# A minibinder for bacterial bis(5'-nucleosyl)-tetraphosphatase

The starting design is a 73-residue helical minibinder, modelled against a bacterial asymmetrical bis(5'-nucleosyl)-tetraphosphatase. All structures and binding outcomes here are computed, and none has been checked by experiment.

Target sequence: MRKLKSCGVIVMRLQPQMSFLLLRYPERYDLPKGHLESGEDDLTCALRELYEETGIQANDIDIDPDFRFTDIYKTRYKRFPGEKIEKTLVIFLGLLKEDVKVKLDGHISYQWVEWNPPHNIQERTINPLLDHLQRYLSQK

Starting design: MMTASEVVRELQRSPVFSSSPPDISEAEARAELRRYKERLDRLAREDLLPPAPTALIRRALEIRAARLGGWEF

A model of the two together, with the target as the first chain:
């Protein structure tokens, strides 16, 4: 079975209200993320994809070293027809230091969603991520 | 009742929360973070802040404190 890993960041903003960044694609919501490249560790991948997709630089954001959400699931890609793919998703928590302007490709829209758990946005994999984050923050 | 936005606005006026490196000494930065943590703890104890925003603000403070040398609240 082919194995692919994607790494990304849930980006939290404290002002003007506590909210997280949600990307809107034609048929789904997602977070800034992308596939791991050869020789790259998970955090490096997540920060590279964050910059590529949003323009957010590593110096603009504090990554929580103790938070990691991991999900492993089977899926199919059009690129690999008839093939089951084992996908690993790793999401880090990032806290913006200041109100940073997000610069996205004009084919992708985005929104800041107020942090007010519990959330019900999308089963794969946003709801489990947000539930995990809520539990993590409650322990602190 | 003080809102979470009011607390964050006050925190973000501090150099310790800037995107640039703070232009204050490490000792001054630690003192500033400790003062904010104490204020946050007091407001939470008095039920003046909602739990979910409080947890996120606290985590932001903890991450900044760790970057100043592994110090914890």
């Amino acid at each position: 079975m082919r194995k692919l890993k994607s790494c990304g960041v849930i980006v939290m903003r404290l002002q003007p209200q506590m909210s997280f960044l949600l990307l809107r694609y034609p048929e789904r919501y997602d977070l800034p993320k992308g596939h791991l490249e050869s020789g790259e560790d998970d955090l490096t991948c997540a920060l590279r994809e964050l910059y590529e997709e949003t323009g957010i630089q590593a110096n603009d954001i504090d990554i929580d070293p103790d938070f990691r959400f991991t999900d492993i699931y089977k899926t199919r890609y059009k690129r690999f027809p008839g093939e089951k793919i084992e996908k690993t998703l790793v999401i880090f928590l990032g806290l913006l230091k200041e109100d940073v302007k997000v610069k996205l490709d004009g084919h992708i829209s985005y929104q800041w969603v107020e942090w007010n758990p519990p959330h019900n946005i999308q089963e794969r994999t946003i709801n489990p991520l947000l539930d995990h984050l809520q539990r993590y923050l409650s322990q602190k | 009742m003080m809102t979470a936005s009011e607390v964050v606005r006050e925190l973000q006026r501090s150099p310790v929360f800037s995107s640039s490196p703070p232009d204050i000494s490490e000792a001054e930065a630690r003192a500033e973070l400790r003062r904010y943590k104490e204020r946050l703890d007091r407001l939470a104890r008095e039920d003046l802040l909602p739990p979910a925003p409080t947890a996120l603000i606290r985590r932001a403070l903890e991450i900044r404190a760790a970057r100043l040398g592994g110090w914890e609240f």

Helix 3 of the binder supplies most of the contacts. Its Leu56 rests on target Leu14, Met18 and Leu137, while its Arg59, Arg64 and Arg67 form salt bridges along an acidic stretch made of target Asp62, Asp64 and Asp66. Helix 1 lies against the target loop that runs from Leu14 to Pro16.

## Helix 3 and the loop after helix 1

Trial 1. Could valine in place of binder Ile63 boost binding to the target?

Prediction: No, binding likely stays level. In helix 3, isoleucine touches target Asp62, Asp64 and Leu95, whereas valine, one carbon smaller, reaches only Asp64. Binder Ser19 also loses contact with target Lys97. These contacts appear to contribute little, and the starting design remains the incumbent, meaning the best design so far.

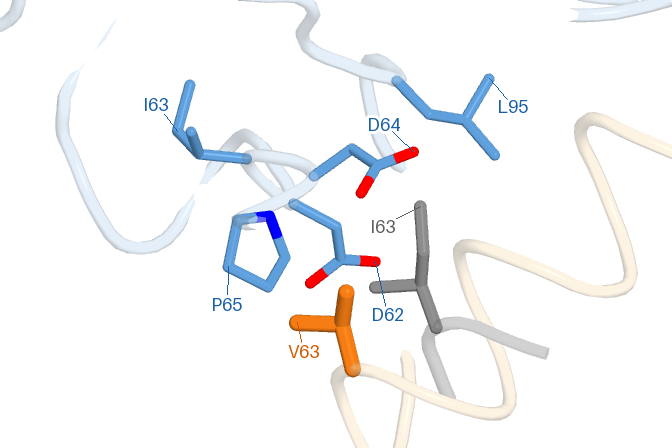
Valine (orange) in place of binder Ile63 (gray), with target Asp62, Asp64, Leu95 and their neighbours in blue. Dashes in these pictures mark polar contacts in a single prediction; the text follows the consensus of the predictions, so the two can differ.

Trial 2. With threonine in place of Ser19, is the binder stronger or weaker than the incumbent?

Prediction: Neither, it is about on par. This loop serine lies against target Lys97 and makes a backbone hydrogen bond to target Asn59. Threonine keeps the first contact and drops the second, which suggests that the hydrogen bond is dispensable. Serine stays.

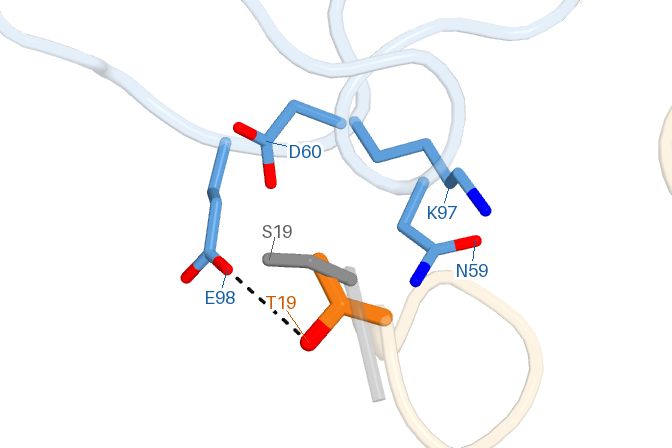
Threonine in place of binder Ser19, with target Asn59, Asp60, Lys97 and Glu98.

Trial 3. Could glutamate in place of Arg42, aspartate in place of Ala60 and phenylalanine in place of Ile63 cost the binder some of its grip?

Prediction: No, the modelled grip tightens. The binder shifts its pose, and Phe63 lies against target Asp62 and Ile63, giving up Asp64 and Leu95. Binder Asp60 presses on target Leu14 and Leu95, which alanine only grazes, although it brings a negative charge near target Asp62. Position 42, in helix 2, has no lasting contact before or after.

Elsewhere, binder Gln12 gains a hydrogen bond to target Gln15, and binder Arg64 loses its salt bridge to target Asp62. Fuller packing may explain the gain, but no single replacement can take the credit. All three enter the incumbent.

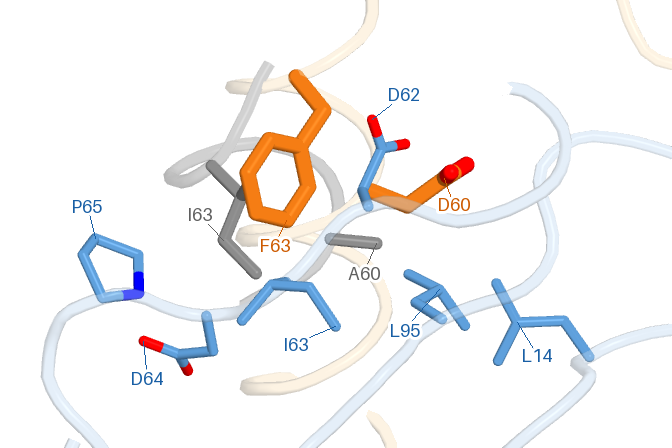
Phenylalanine in place of binder Ile63 and aspartate in place of binder Ala60, with target Leu14, Leu95 and Asp62 through Pro65.

## The helix 3 face toward target Leu14 and Met18

Trial 4. What do lysine in place of binder Leu56 and isoleucine in place of binder Phe63 do to affinity?

Prediction: They lower it sharply. In the incumbent, Leu56 nestles among target Met12, Leu14, Met18 and Leu95, and Phe63 covers target Asp62 and Ile63. The variant cannot be placed reliably on the target. Since isoleucine at position 63 is workable in the starting design, the likelier cause is the cost of burying a charged lysine among hydrophobic side chains. Neither replacement is kept.

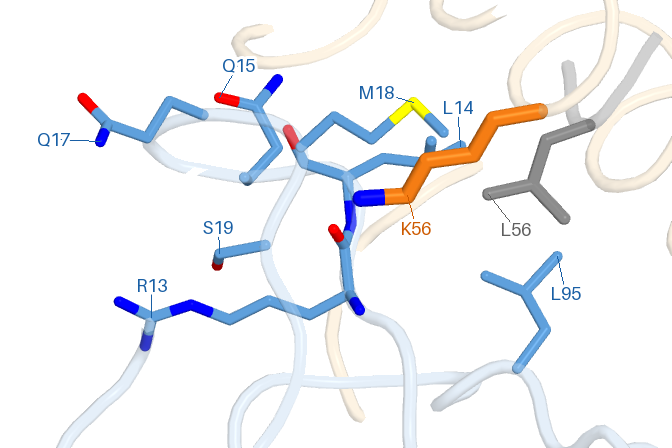
Lysine in place of binder Leu56, overlaid on the earlier pose, with target residues including Leu14, Met18 and Leu95.

Trial 5. Are valine in place of binder Leu56 and serine in place of binder Arg67 tolerated without loss of affinity?

Prediction: No, much of the expected affinity is lost, and no convincing binding mode emerges. Valine is hydrophobic but may be too short to fill the space that leucine occupies. Serine cannot reproduce the arginine's salt bridge to target Asp62 and is unlikely to reach target Lys97. Either replacement could be responsible, and the incumbent stands.

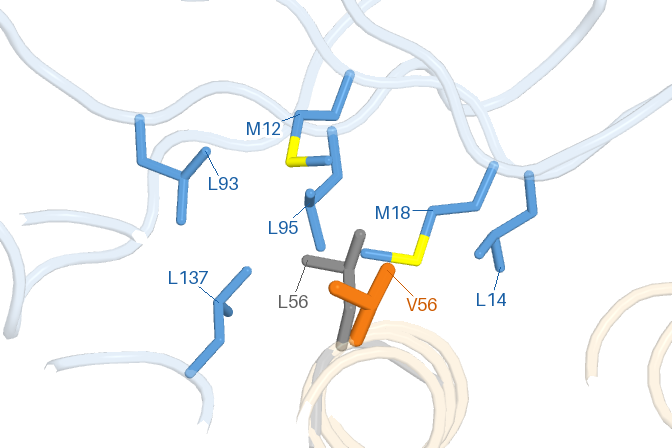
Valine in place of binder Leu56, with target Met12, Leu14, Met18, Leu93, Leu95 and Leu137.

## Helix 1 and the target loop around Gln15

Trial 6. What is the expected affinity change with arginine in place of binder Gln12?

Prediction: An increase. The glutamine's hydrogen bond to target Gln15 disappears, and arginine only brushes target Leu14 and Gln15, so the local contacts do not explain the gain. The benefit may be indirect: binder Ser5 gains a hydrogen bond to the backbone of target Pro16, and binder Arg64 forms a salt bridge with target Glu98. Arg12 is carried forward.

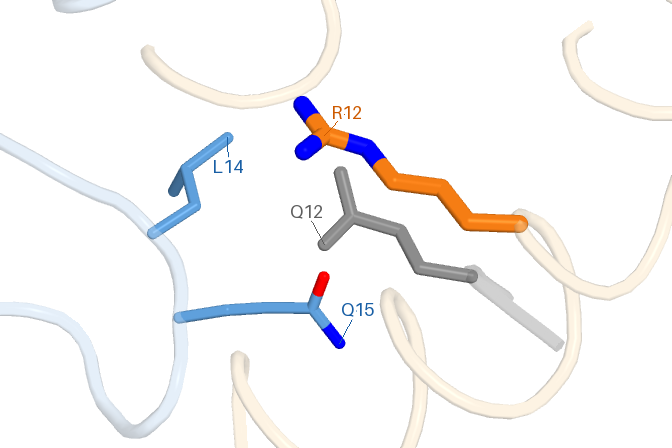
Arginine in place of binder Gln12, with target Leu14 and Gln15.

## Helix 3 and its surroundings

Trial 7. Could leucine in place of binder Ala55 strengthen binding?

Prediction: No, it likely reduces binding. Alanine touches target Leu137, and leucine adds target Tyr136. However, binder Leu56 trades target Leu95 for Leu137, and binder Asp60 loses target Leu14. The extra contact at the edge may come at the expense of packing at the centre. The incumbent keeps alanine.

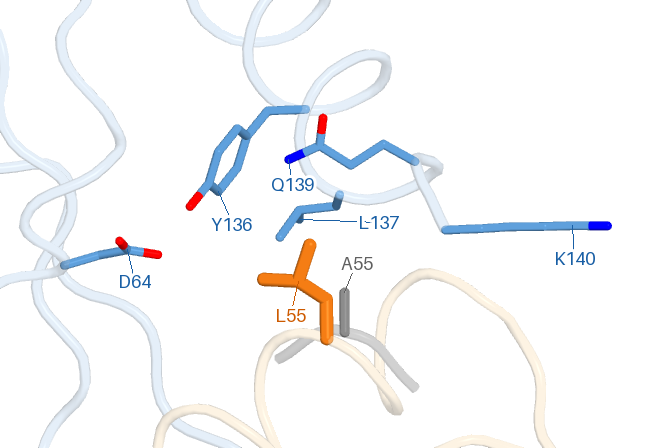
Leucine in place of binder Ala55, with target Asp64, Tyr136, Leu137, Gln139 and Lys140.

Trial 8. Does leucine in place of binder Ile57 make a stronger or weaker binder than the incumbent?

Prediction: Neither, the two are about even. Both isomers rest on target Leu14, which seems to accept either shape. Binder Arg59 gains packing against target Asp66, while binder Ala4 leaves target Met18 and binder Arg64 loses its salt bridge to target Glu98. Isoleucine is retained.

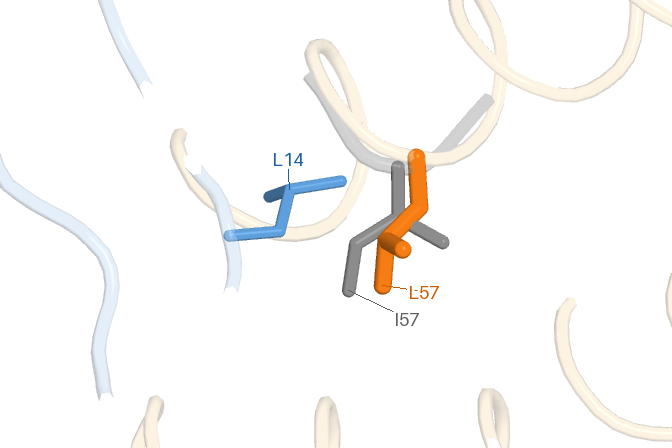
Leucine in place of binder Ile57, beside target Leu14.

Trial 9. Could glutamine in place of Arg9, isoleucine in place of Arg58 and asparagine in place of Phe63 loosen the binder's grip?

Prediction: Yes, the computed grip loosens greatly, leaving no dependable pose. In the incumbent, Arg9 merely skims target Gln15 and Pro16, and Arg58 has no stable contact, whereas Phe63 spreads over target Asp62, Ile63 and Pro65. Exchanging that broad ring for a small polar amide is the most plausible cause, though the trial does not isolate it. All three are discarded.

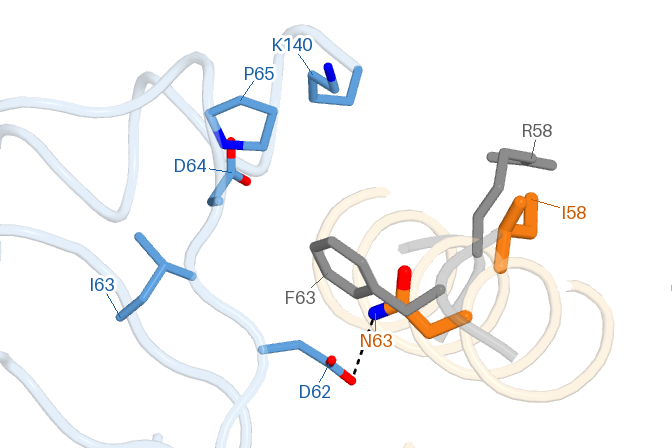
Asparagine in place of binder Phe63 and isoleucine in place of binder Arg58, with target Asp62 through Pro65 and Lys140.

Trial 10. What happens to affinity with aspartate in place of binder Leu56 and asparagine in place of binder Asp60?

Prediction: It falls steeply, and the binder finds no clear seat on the target. Asparagine is close in size to Asp60, which lies on target Leu14 and Leu95, and it would remove a like charge near target Asp62. Suspicion therefore falls on Asp56, whose carboxylate would have to shed water to enter the leucine's hydrophobic site. The incumbent is unchanged.

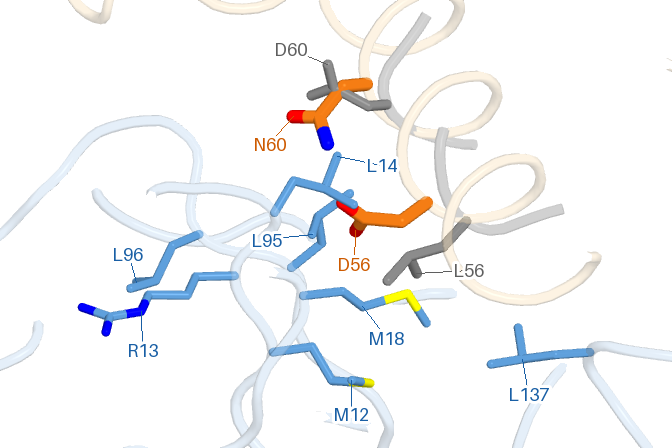
Aspartate in place of binder Leu56 and asparagine in place of binder Asp60, overlaid on the earlier pose, with target residues including Met12, Leu14, Met18 and Leu95.

Trial 11. Is methionine in place of binder Arg64 tolerated without loss of affinity?

Prediction: No, the expected loss is large. Arginine donates a hydrogen bond to the backbone of target Lys97 and pairs with target Glu98. A methionine side chain can do neither, and the variant's placement becomes uncertain. Because this replacement comes alone, it is good evidence that a long side chain is insufficient here without suitable polar chemistry. Arginine stays.

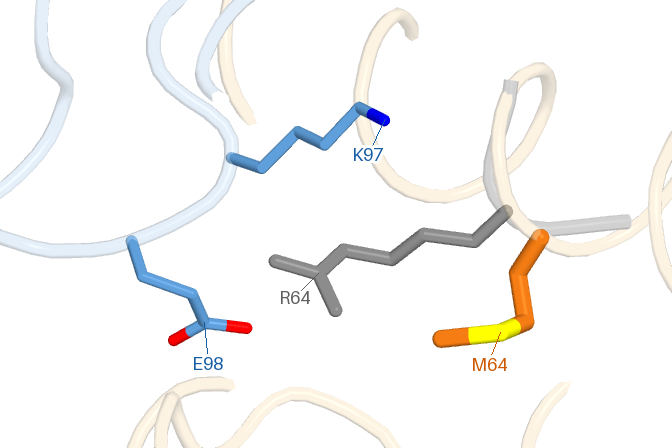
Methionine in place of binder Arg64, overlaid on the earlier pose, with target Lys97 and Glu98.

Trial 12. What affinity change is expected from alanine in place of binder Pro53 and phenylalanine in place of binder Ala55?

Prediction: An increase. Phe55 extends the alanine's contact with target Leu137 to Tyr136 and Gln139, while Ala53 retains little of the proline's contact with target Met18. Binder Arg12 gains a hydrogen bond to the backbone of target Lys97, and binder Asp60 loses target Leu14.

Unlike leucine in trial 7, the ring is accommodated with binder Leu56 still on target Leu95. That may help, but removing proline could also alter the helix favorably. Both replacements join the incumbent.

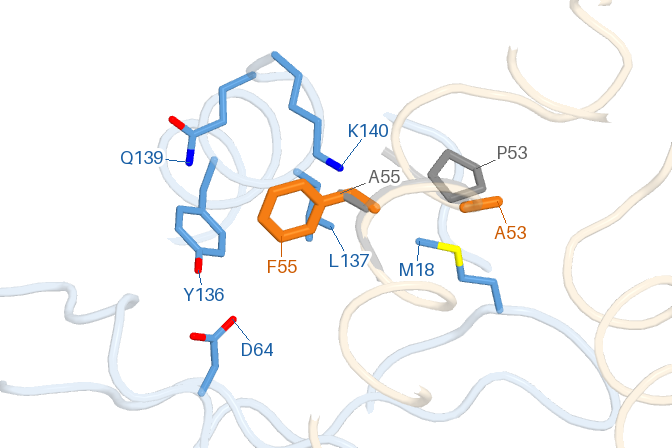
Phenylalanine in place of binder Ala55 and alanine in place of binder Pro53, with target residues including Met18, Tyr136, Leu137 and Gln139.

## Helix 2, behind the interface

Trial 13. Could leucine in place of binder Tyr36 boost binding?

Prediction: Yes, it likely does. Neither residue makes lasting contact with the target. Binder Asp60, however, regains target Leu14 and no longer holds its charge close to target Asp62. A change in the binder's own packing may be adjusting how helix 3 sits. Leu36 is carried forward.

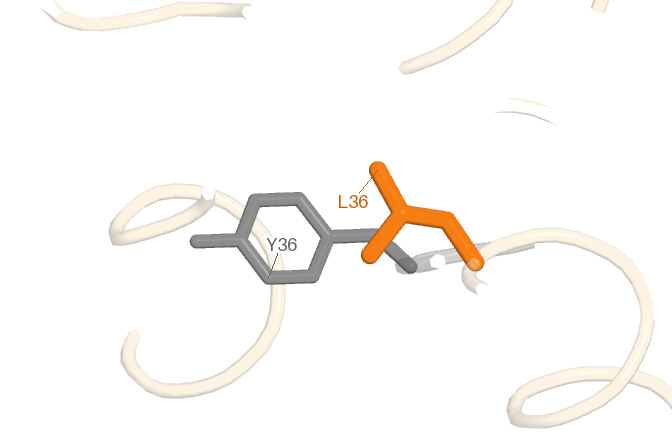
Leucine in place of binder Tyr36, with no target residue near enough to be drawn.

## Helix 3 at the edges of the site

Trial 14. With valine in place of Phe55, is the binder stronger or weaker than the incumbent?

Prediction: Neither, it is roughly level. Valine keeps target Leu137 but gives up Tyr136 and Gln139. Binder Leu56 and Asp60 both lose target Leu95, while Leu56 gains target Leu137 and binder Arg59 gains packing on target Asp66. The ring thus seems inessential, and losing Leu95 cannot by itself explain trial 7. Phenylalanine stays.

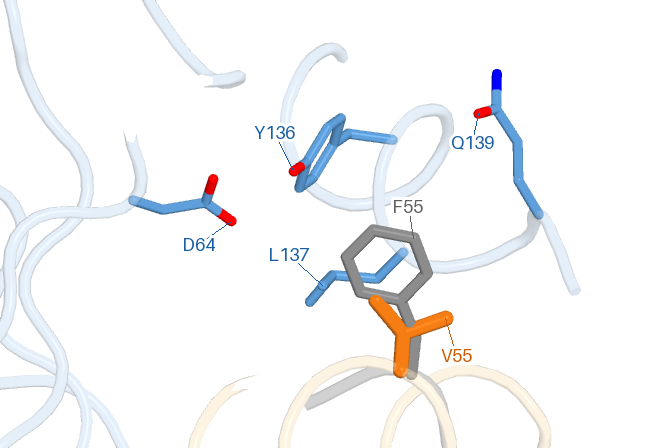
Valine in place of binder Phe55, with target Asp64, Tyr136, Leu137 and Gln139.

Trial 15. Could glutamate in place of Arg64 cost the binder some grip?

Prediction: Yes, the modelled grip loosens. The arginine's links to target Lys97 and Glu98 vanish, and glutamate sits near the like charge of target Asp62. Binder Leu56 also loses target Met12 and Leu14, and binder Val8 loses target Gln15. New contacts from binder Arg12 to target Leu14, Leu96 and Glu98 apparently fail to compensate. As with methionine, the missing polar links are a likely cause, and arginine is kept.

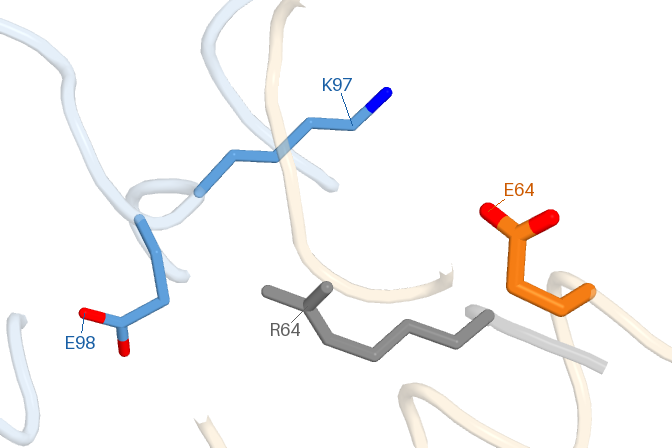
Glutamate in place of binder Arg64, with target Lys97 and Glu98.

Trial 16. What do phenylalanine in place of binder Ala52 and glycine in place of binder Arg59 do to affinity?

Prediction: They lower it severely, and no trustworthy pose remains. Ala52 sits against target Leu137, where a ring may not fit. Glycine removes the side chain that bridges target Asp64 and Asp66 and hydrogen-bonds to target Tyr136, and it also tends to destabilize helices. These effects cannot be separated, and neither replacement is adopted.

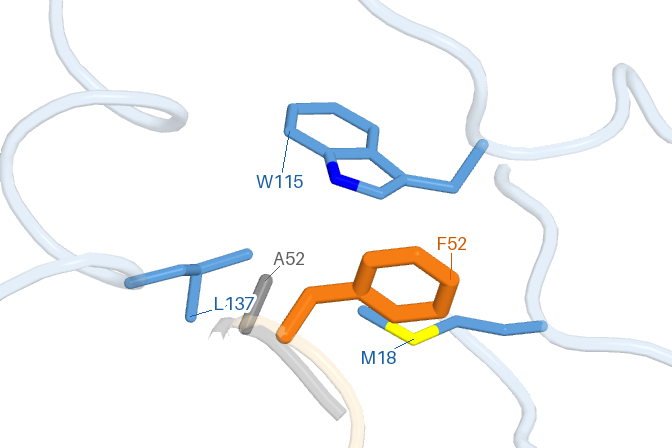
Phenylalanine in place of binder Ala52, overlaid on the earlier pose, with target Met18, Trp115 and Leu137.

## The whole interface

The best design overall is the incumbent from trial 13, predicted to bind far better than the start and modelled with a confident interface. Its replacements are Arg12, Leu36, Glu42, Ala53, Phe55, Asp60 and Phe63.

Final design: MMTASEVVRELRRSPVFSSSPPDISEAEARAELRRLKERLDELAREDLLPPAATFLIRRDLEFRAARLGGWEF

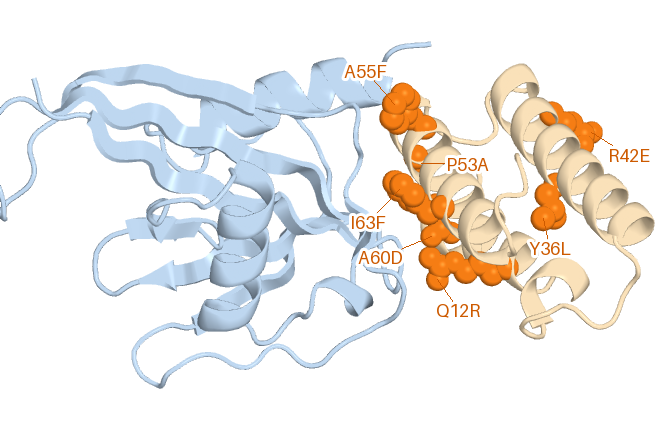
The final complex, with the target pale blue, the binder pale orange and the side chains that differ from the start as orange spheres.

What does this target want from a binder?

The predictions favor a helix with a hydrophobic centre flanked by arginines. Binder Leu56 fills the patch of target Met12, Leu14, Met18 and Leu95, supported by binder Val8, Ile57 and Asp60. Binder Arg59 pairs with target Asp64 and Asp66, binder Arg67 with target Asp62, and binder Arg64 with target Glu98 and the Lys97 backbone. Of these three, only Arg64 is tested alone.

Binder position 63 appears to suit a nonpolar side chain, with phenylalanine in the best design. Position 57 accepts isoleucine or leucine. Position 55 accepts phenylalanine or valine, yet leucine fares worse than alanine, so size alone is a poor guide. Arg12 and Leu36 are also favored, probably in part through indirect effects.

The predictions argue against methionine or glutamate at binder position 64. Less directly, because the evidence comes from combined replacements, they discourage a charged or shorter residue at 56, a small polar one at 63, bulk at 52, and removing the arginines at 59 or 67.